# Mutating a minibinder against the B5 domain of phenylalanine--tRNA ligase

The target is the B5 domain of the phenylalanine--tRNA ligase beta subunit from Cupriavidus pinatubonensis.

Target sequence: PQRRPVSLRLARAERVLGIELSSAVVADVFQRLQLPFTRSQGADGEVFEVTPPSYRFDIEIEEDLIEEVARIYGFERIAA

Starting binder: MIEKAIDEFVKMDRKDLITAAAYYLARIVESGVGVEEKLKIFRSRLAKLFKEAGGNEELREKLRILFKIYLRFAMGSYDSPEEVIRSF

Modelled complex:
């Protein structure tokens, strides 16, 4: 069945993680996780629209995507 | 303080940890006082504990849960702490 896309706002992710993230870094994370996505420009900067495969029941909302970015980027690398 | 609270959360079992952290973060956000600074301290302590945890998978799992709860409150993506708790 088709999953509803989940949005990730790049600037928002940067703010809550306290790090600078390029579009390329985030795209690389989603590619490595085999999460289909598109990119666009929203009102507050770049937005990723991610369509999780049905077996990724753990990805439902924006913060789930932000957690995946943090996990692949490395929790240890997030600034103290 | 915030760091001490997190140090206590990681000693709890999963159910108690989720409950304690959700109510704690709700109080920070709902206070309206120094919210951004306090959330930054919370996130920073988690990052430090991740670095110190190494291969301790039990601790790392608890830290991941705390990070997920942190994100719900930092994003304003919640109706209540009870709703956040139920999502687990």
């Amino acid at each position: 069945p088709q999953r509803r896309p989940v949005s990730l706002r790049l600037a928002r992710a940067e703010r809550v993680l306290g790090i600078e993230l390029s579009s390329a870094v985030v795209a690389d994370v989603f590619q490595r996780l085999q999460l289909p996505f598109t990119r666009s420009q929203g009102a507050d900067g770049e937005v990723f629209e991610v369509t999780p495969p049905s077996y990724r029941f753990d990805i439902e909302i924006e913060e789930d995507l932000i957690e995946e970015v943090a996990r692949i980027y490395g929790f240890e690398r997030i600034a103290a | 303080m915030i760091e001490k609270a997190i140090d206590e959360f990681v000693k709890m079992d999963r159910k108690d940890l989720i409950t304690a952290a959700a109510y704690y973060l709700a109080r920070i956000v709902e206070s309206g006082v120094g919210v951004e600074e306090k959330l930054k301290i919370f996130r920073s302590r988690l990052a430090k504990l991740f670095k110190e945890a190494g291969g301790n998978e039990e601790l790392r799992e608890k830290l991941r849960i705390l990070f997920k709860i942190y994100l719900r409150f930092a994003m304003g993506s919640y109706d209540s702490p009870e709703e956040v708790i139920r999502s687990f």

Nothing here comes from the bench: the structures and the effects on binding are all computed.

## Trial 1: S44Y/K68H

Binder S44 rests against target A80, while K68 forms salt bridges with target D64 and E67. With S44Y/K68H, predicted binding holds steady. The tyrosine meets target A79 and the histidine keeps only a hydrogen bond to E67, so those salt bridges may be dispensable, unless the tyrosine compensates. The starting binder remains the parent sequence.

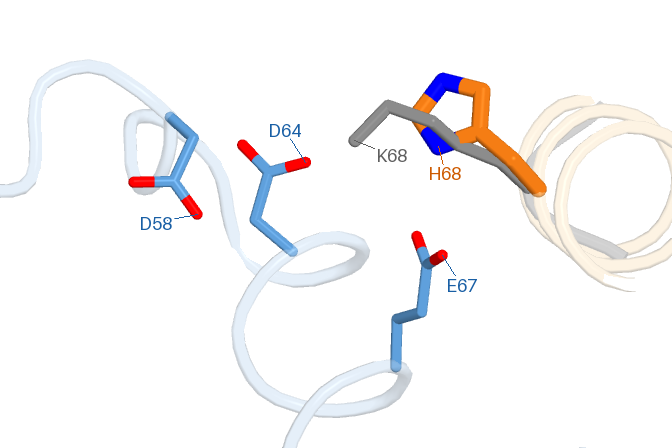
K68H near target D58, D64 and E67, with the old side chain gray, the new one orange and target residues blue. Each close-up shows one of several predicted models, with close polar atoms joined by dashes; the text follows the consensus of the predictions, so the two can differ.

## Trial 2: F67H/L71G/R72E

On binder helix 4, F67 touches target L17, A70, F75 and I78, and L71 touches target V16, E63, I66 and E67. Binder R72 pairs with target E63. As for F67H/L71G/R72E, the binder ends up binding far worse in the model, which cannot place it reliably. Lost hydrophobic packing and repulsion from E63 could both contribute.

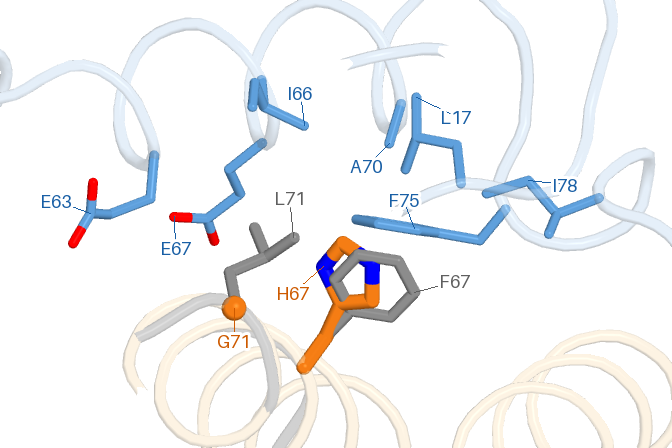
F67H and L71G, overlaid on the parent pose, with target L17, E63, I66, E67, A70, F75 and I78.

## Trial 3: A22V/R60Y

Binder A22, on helix 2, has no lasting target contact, and R60, on helix 4, forms a salt bridge with target E76. The A22V/R60Y variant is predicted to bind better and becomes the parent sequence. Y60 lies against target F75, and binder R43 gains a hydrogen bond to the target's V16 backbone. Aromatic packing may be worth more than the salt bridge, although V22 could help through the fold.

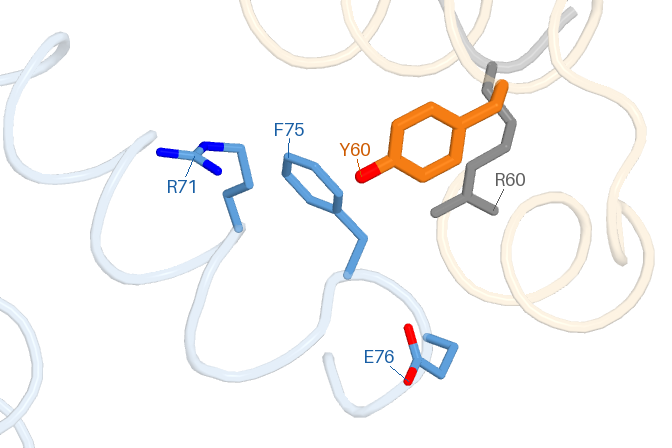
R60Y with target R71, F75 and E76.

## Trial 4: S44F/K51Y

On binder helix 3, S44 touches target A80 and K51 touches target E76. Should the binder carry S44F/K51Y, its affinity is expected to fall. F44 meets target A79, and Y51 stays against E76. The rings add little contact, and removing a positive charge beside the glutamate may cost something.

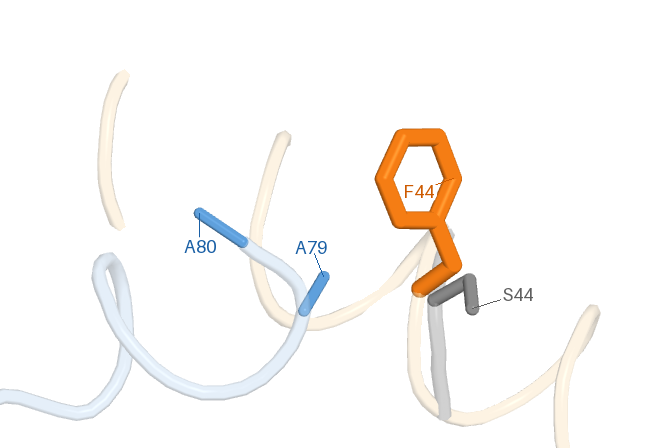
S44F with target A79 and A80.

## Trial 5: K48E/K68R/M75V

Binder K48 has no stable partner, K68 pairs with target E67, and M75 reaches among target R12, V16, E62, E63 and I66. If mutated to K48E/K68R/M75V, the binder is predicted to bind less strongly. E48 only grazes target A80, and R68 keeps the salt bridge. V75 makes a backbone hydrogen bond to R12 but misses E62 and I66, so its shorter reach is a plausible, though unisolated, cause.

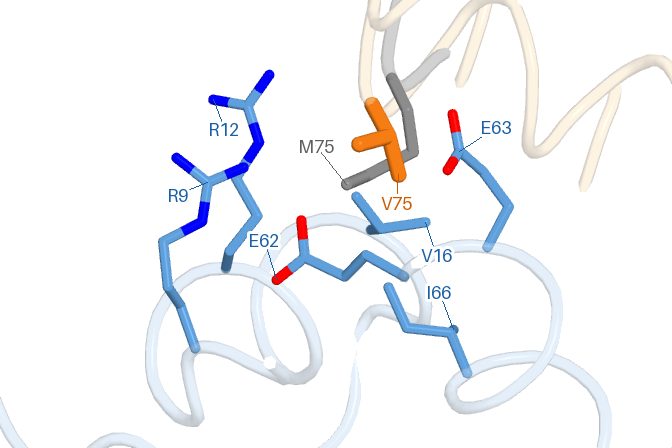
M75V with target R9, R12, V16, E62, E63 and I66.

## Trial 6: A47N/K51R

Binder A47 sits against target I78, and K51 against target E76. A47N/K51R leaves the modelled binder binding less tightly. Both new side chains hydrogen-bond to the target backbone, N47 at A79 and R51 at I78, but binder R43 loses its hold on target V16 and I78. The new bonds may displace more useful contacts.

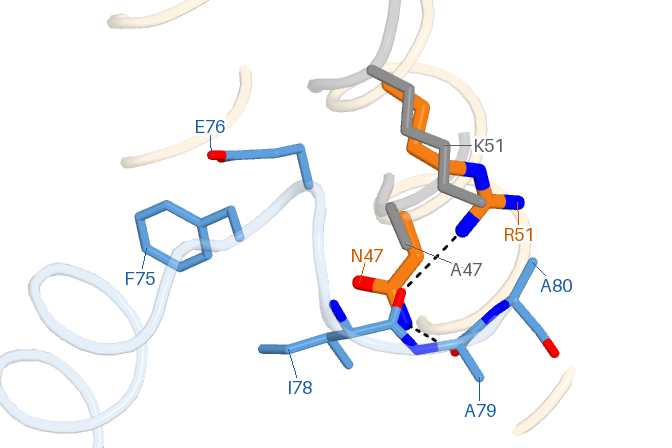
A47N and K51R with target F75, E76, I78, A79 and A80.

## Trial 7: I6V

Binder I6 lies on helix 1, away from the target. With I6V, computed binding stays about level. Valine makes no contact either, and the fold apparently tolerates losing a methyl group. The mutation is not kept.

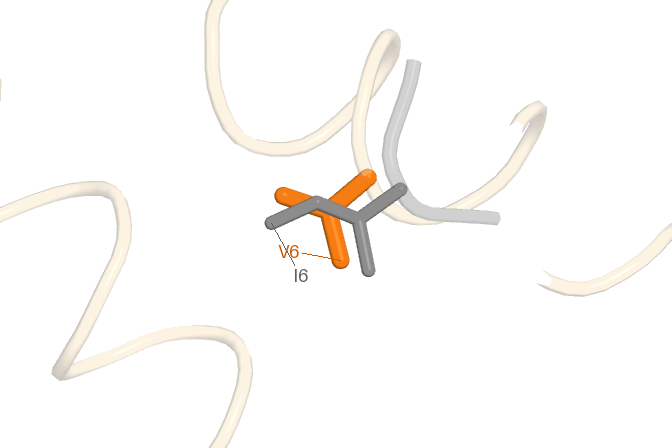
I6V, with no target residue close enough to draw.

## Trial 8: V10L

Binder V10, on the same helix, also lacks a target partner. As for V10L, the binder ends up with about the same predicted affinity, and the parent sequence stands. Leucine remains outside the interface, which probably explains why it matters so little.

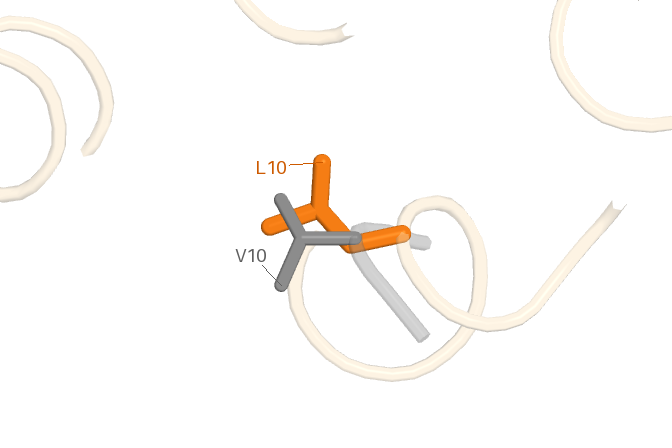
V10L, with no target residue nearby.

## Trial 9: S44W/F67D

Binder S44 contacts target A80, while F67 nestles among target L17, A70 and F75. The S44W/F67D variant binds far worse in the prediction, with no dependable arrangement of the complex. Burying a carboxylate in that nonpolar patch should be costly, though the bulky tryptophan may share the blame.

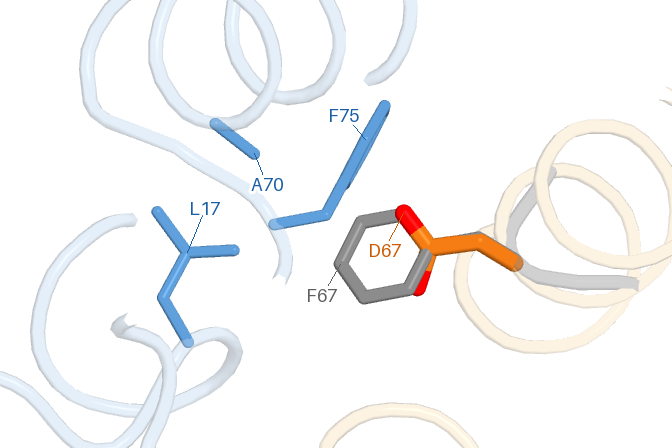
F67D, overlaid on the parent pose, with target L17, A70 and F75.

## Trial 10: R64Y/S77N

Binder R64 pairs with target E67 and leans on F75, close to the target's positive R71. Binder S77, in a loop, hydrogen-bonds to target E63. Should the binder carry R64Y/S77N, its predicted affinity falls. Y64 hydrogen-bonds to E67 and N77 to E63, but E67 loses its salt bridges to binder positions 64 and 68. Leaving that charge unpaired may outweigh any relief near R71.

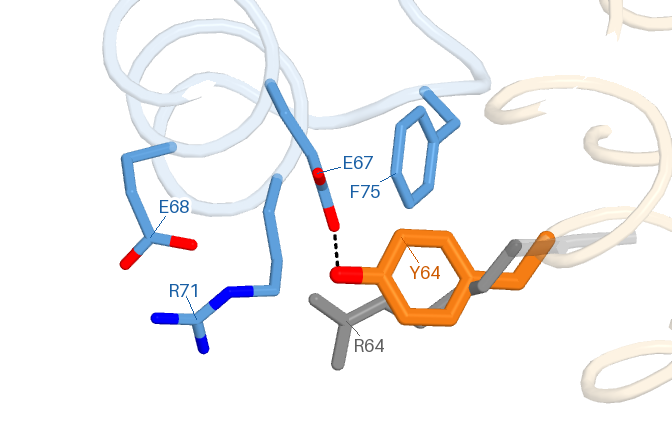
R64Y with target E67, E68, R71 and F75.

## Trial 11: R43H

Binder R43, on helix 3, lies along target L17 and I78 and hydrogen-bonds to the V16 backbone. If given R43H alone, the binder is predicted to bind far less strongly, and its position becomes uncertain. This isolates the arginine's importance. Histidine is probably too short to supply both the packing and the hydrogen bond.

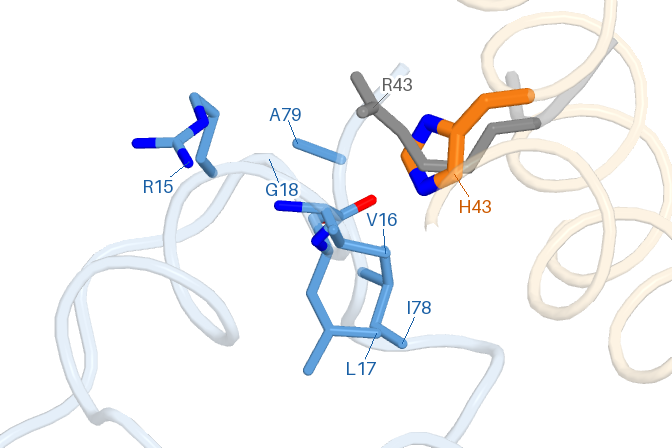
R43H with target R15, V16, L17, G18, I78 and A79.

## Trial 12: R43V/K51Q/Y70I

Binder R43 and Y70 both hydrogen-bond to the target's V16 backbone, and K51 touches target E76. R43V/K51Q/Y70I is expected to leave the binder binding less tightly. Q51 stays on E76, but V43 only brushes the target and I70 loses contact. Losing both backbone bonds is the likely cost, despite a new salt bridge from binder E36 to target R15.

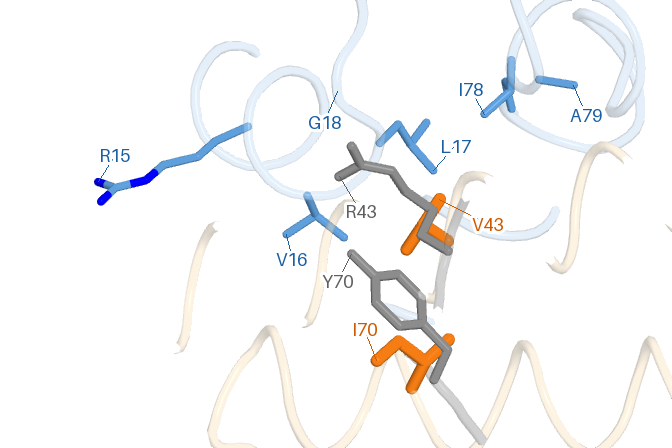
R43V and Y70I with target R15, V16, L17, G18, I78 and A79.

## Trial 13: I6V/E57P/F88V

Binder I6, E57 on helix 4 and the terminal F88 all lack persistent target contacts. With I6V/E57P/F88V, predicted binding improves, and all three join the parent sequence. They remain off the interface, though binder E36 gains a salt bridge to target R15 and R64 no longer sits close to target R71. I6V alone was neutral, which suggests an indirect effect of the other two or of the combination.

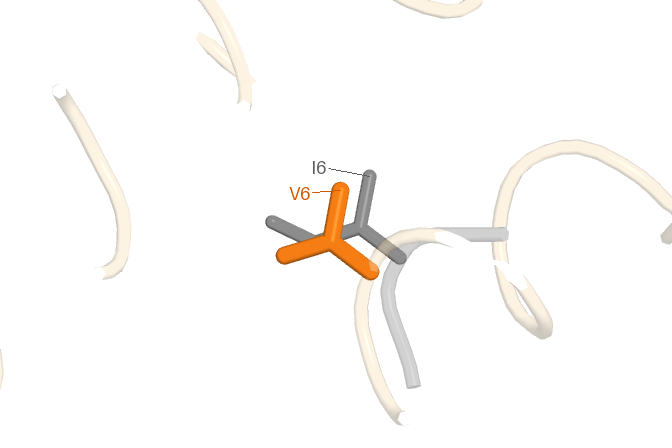
I6V, with no target residue within drawing range.

## Trial 14: R43H/A47S/A74Q

Binder R43 holds target V16, L17 and I78, and A47 also touches I78. Binder A74 sits on V16 and makes a backbone hydrogen bond to target R12. As for R43H/A47S/A74Q, the binder ends up with far worse computed binding and no trustworthy placement. R43H was very damaging alone and may be explanation enough, so we learn little about its companions.

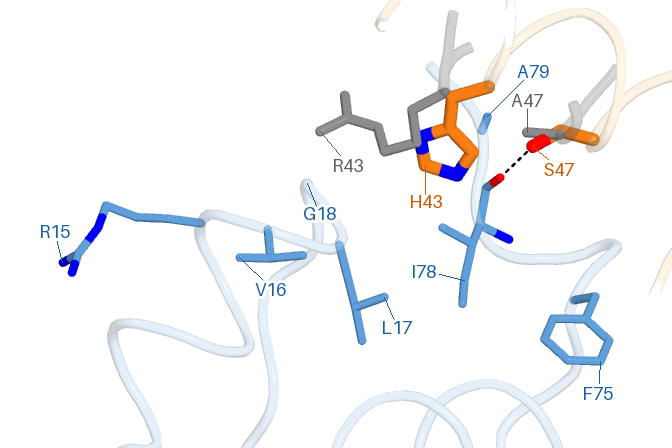
R43H and A47S with target R15, V16, L17, G18, F75, I78 and A79.

## Trial 15: F50I/R64K/R72Y

Binder F50 covers target F75 and E76, R64 pairs with target E67, and R72 touches target I61 and E63. The F50I/R64K/R72Y variant is predicted to bind far worse. I50 keeps its partners, but K64 lacks the salt bridge and Y72 touches only E63. Binder Y60 also leaves target F75, and F67 leaves target A70, suggesting a broad loosening that we cannot assign to one mutation.

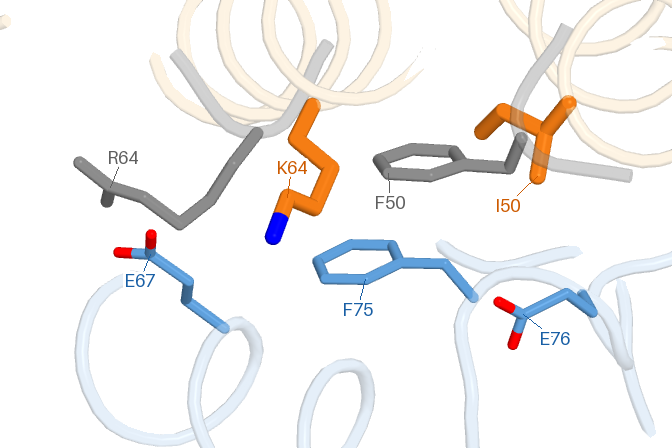
F50I and R64K with target E67, F75 and E76.

## Trial 16: V6I/S77A

Binder V6 is off the interface, while S77 hydrogen-bonds to target E63. Should the binder carry V6I/S77A, its modelled affinity drops. Alanine has no hydroxyl and scarcely reaches E63. Since isoleucine and valine at position 6 performed alike in trial 7, the lost hydrogen bond is the likelier cause.

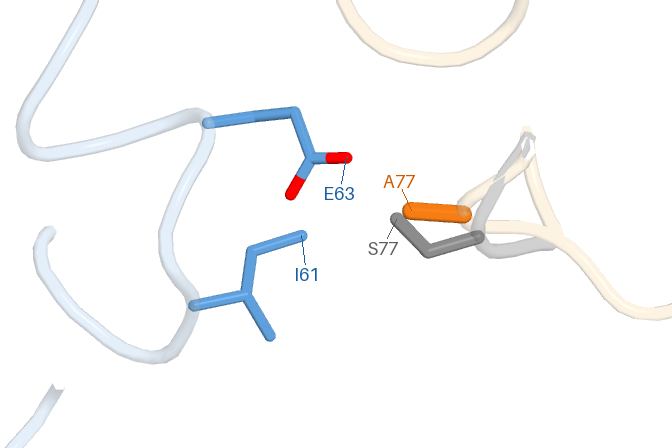
S77A with target I61 and E63.

## Trial 17: E61R

Binder E61, on helix 4, has no regular target partner. If given E61R, the binder is predicted to bind more strongly, and this becomes the parent sequence. R61 makes no stable contact either, although binder A47 now touches target E76. The contacts do not really explain the gain; longer-range attraction to the acidic target surface is one possibility.

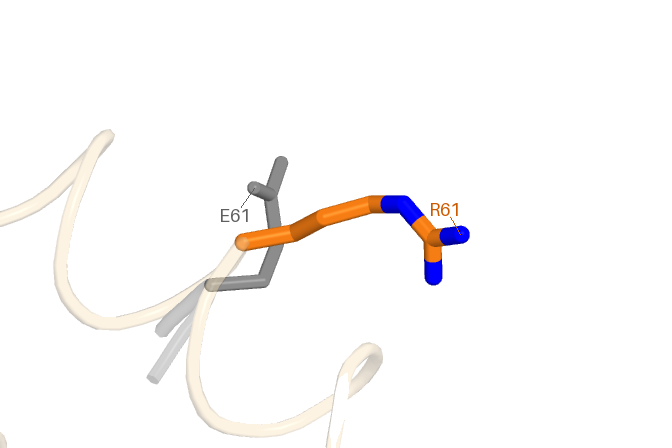
E61R, with no target residue close enough to show.

## Trial 18: A47R/R64M/F67Y

Binder A47 touches target E76 and A79, R64 pairs with target E67, and F67 sits among target L17, A70 and F75. A47R/R64M/F67Y is predicted to leave the binder binding far less tightly, without a well-defined complex. Crowding at 47, a lost charge at 64 and a buried hydroxyl at 67 are all possible reasons.

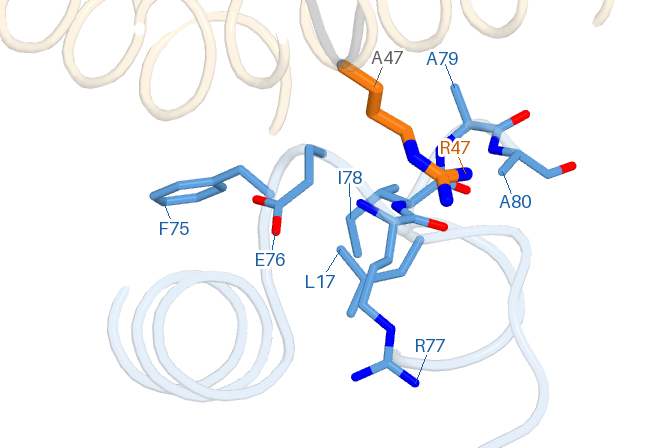
A47R, overlaid on the parent pose, with target L17, F75, E76, R77, I78, A79 and A80.

## The final design: I6V/A22V/E57P/R60Y/E61R/F88V

The best design is the parent sequence from trial 17. Its interface is confidently modelled, and it is predicted to bind far better than the start, although Y60 is its only mutated residue in steady contact with the target.

Final sequence: MIEKAVDEFVKMDRKDLITAAVYYLARIVESGVGVEEKLKIFRSRLAKLFKEAGGNPELYRKLRILFKIYLRFAMGSYDSPEEVIRSV

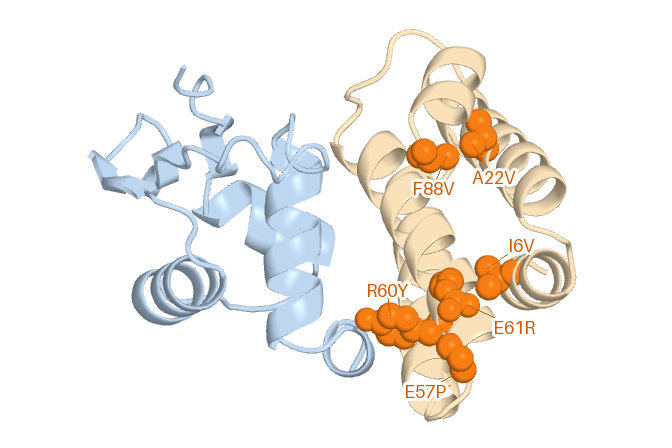
The final complex, with the target pale blue, the binder pale orange and the mutated side chains as orange spheres.

## What this target wants

The predictions favor a hydrophobic center on binder helices 3 and 4. F67 sits among target L17, A70 and F75, with F50 and Y60 also against F75, while L71 and the long M75 cover target I66. The evidence for these residues comes from combined mutations.

Around that center, they favor polar groups with the right reach. Binder R43 is the clearest case, joining Y70 on the target's V16 backbone. Binder R64 appears to suit target E67, and the S77 hydroxyl target E63. Arginine also beats glutamate at binder position 61, without direct contact.

They disfavor shorter side chains at binder position 43 and, less certainly, polar replacements for F67, shortening L71 or M75, and enlarging A47. No variant with an aromatic residue at 44 improves predicted binding, and extra hydrogen bonds seem not to pay when they disturb R43.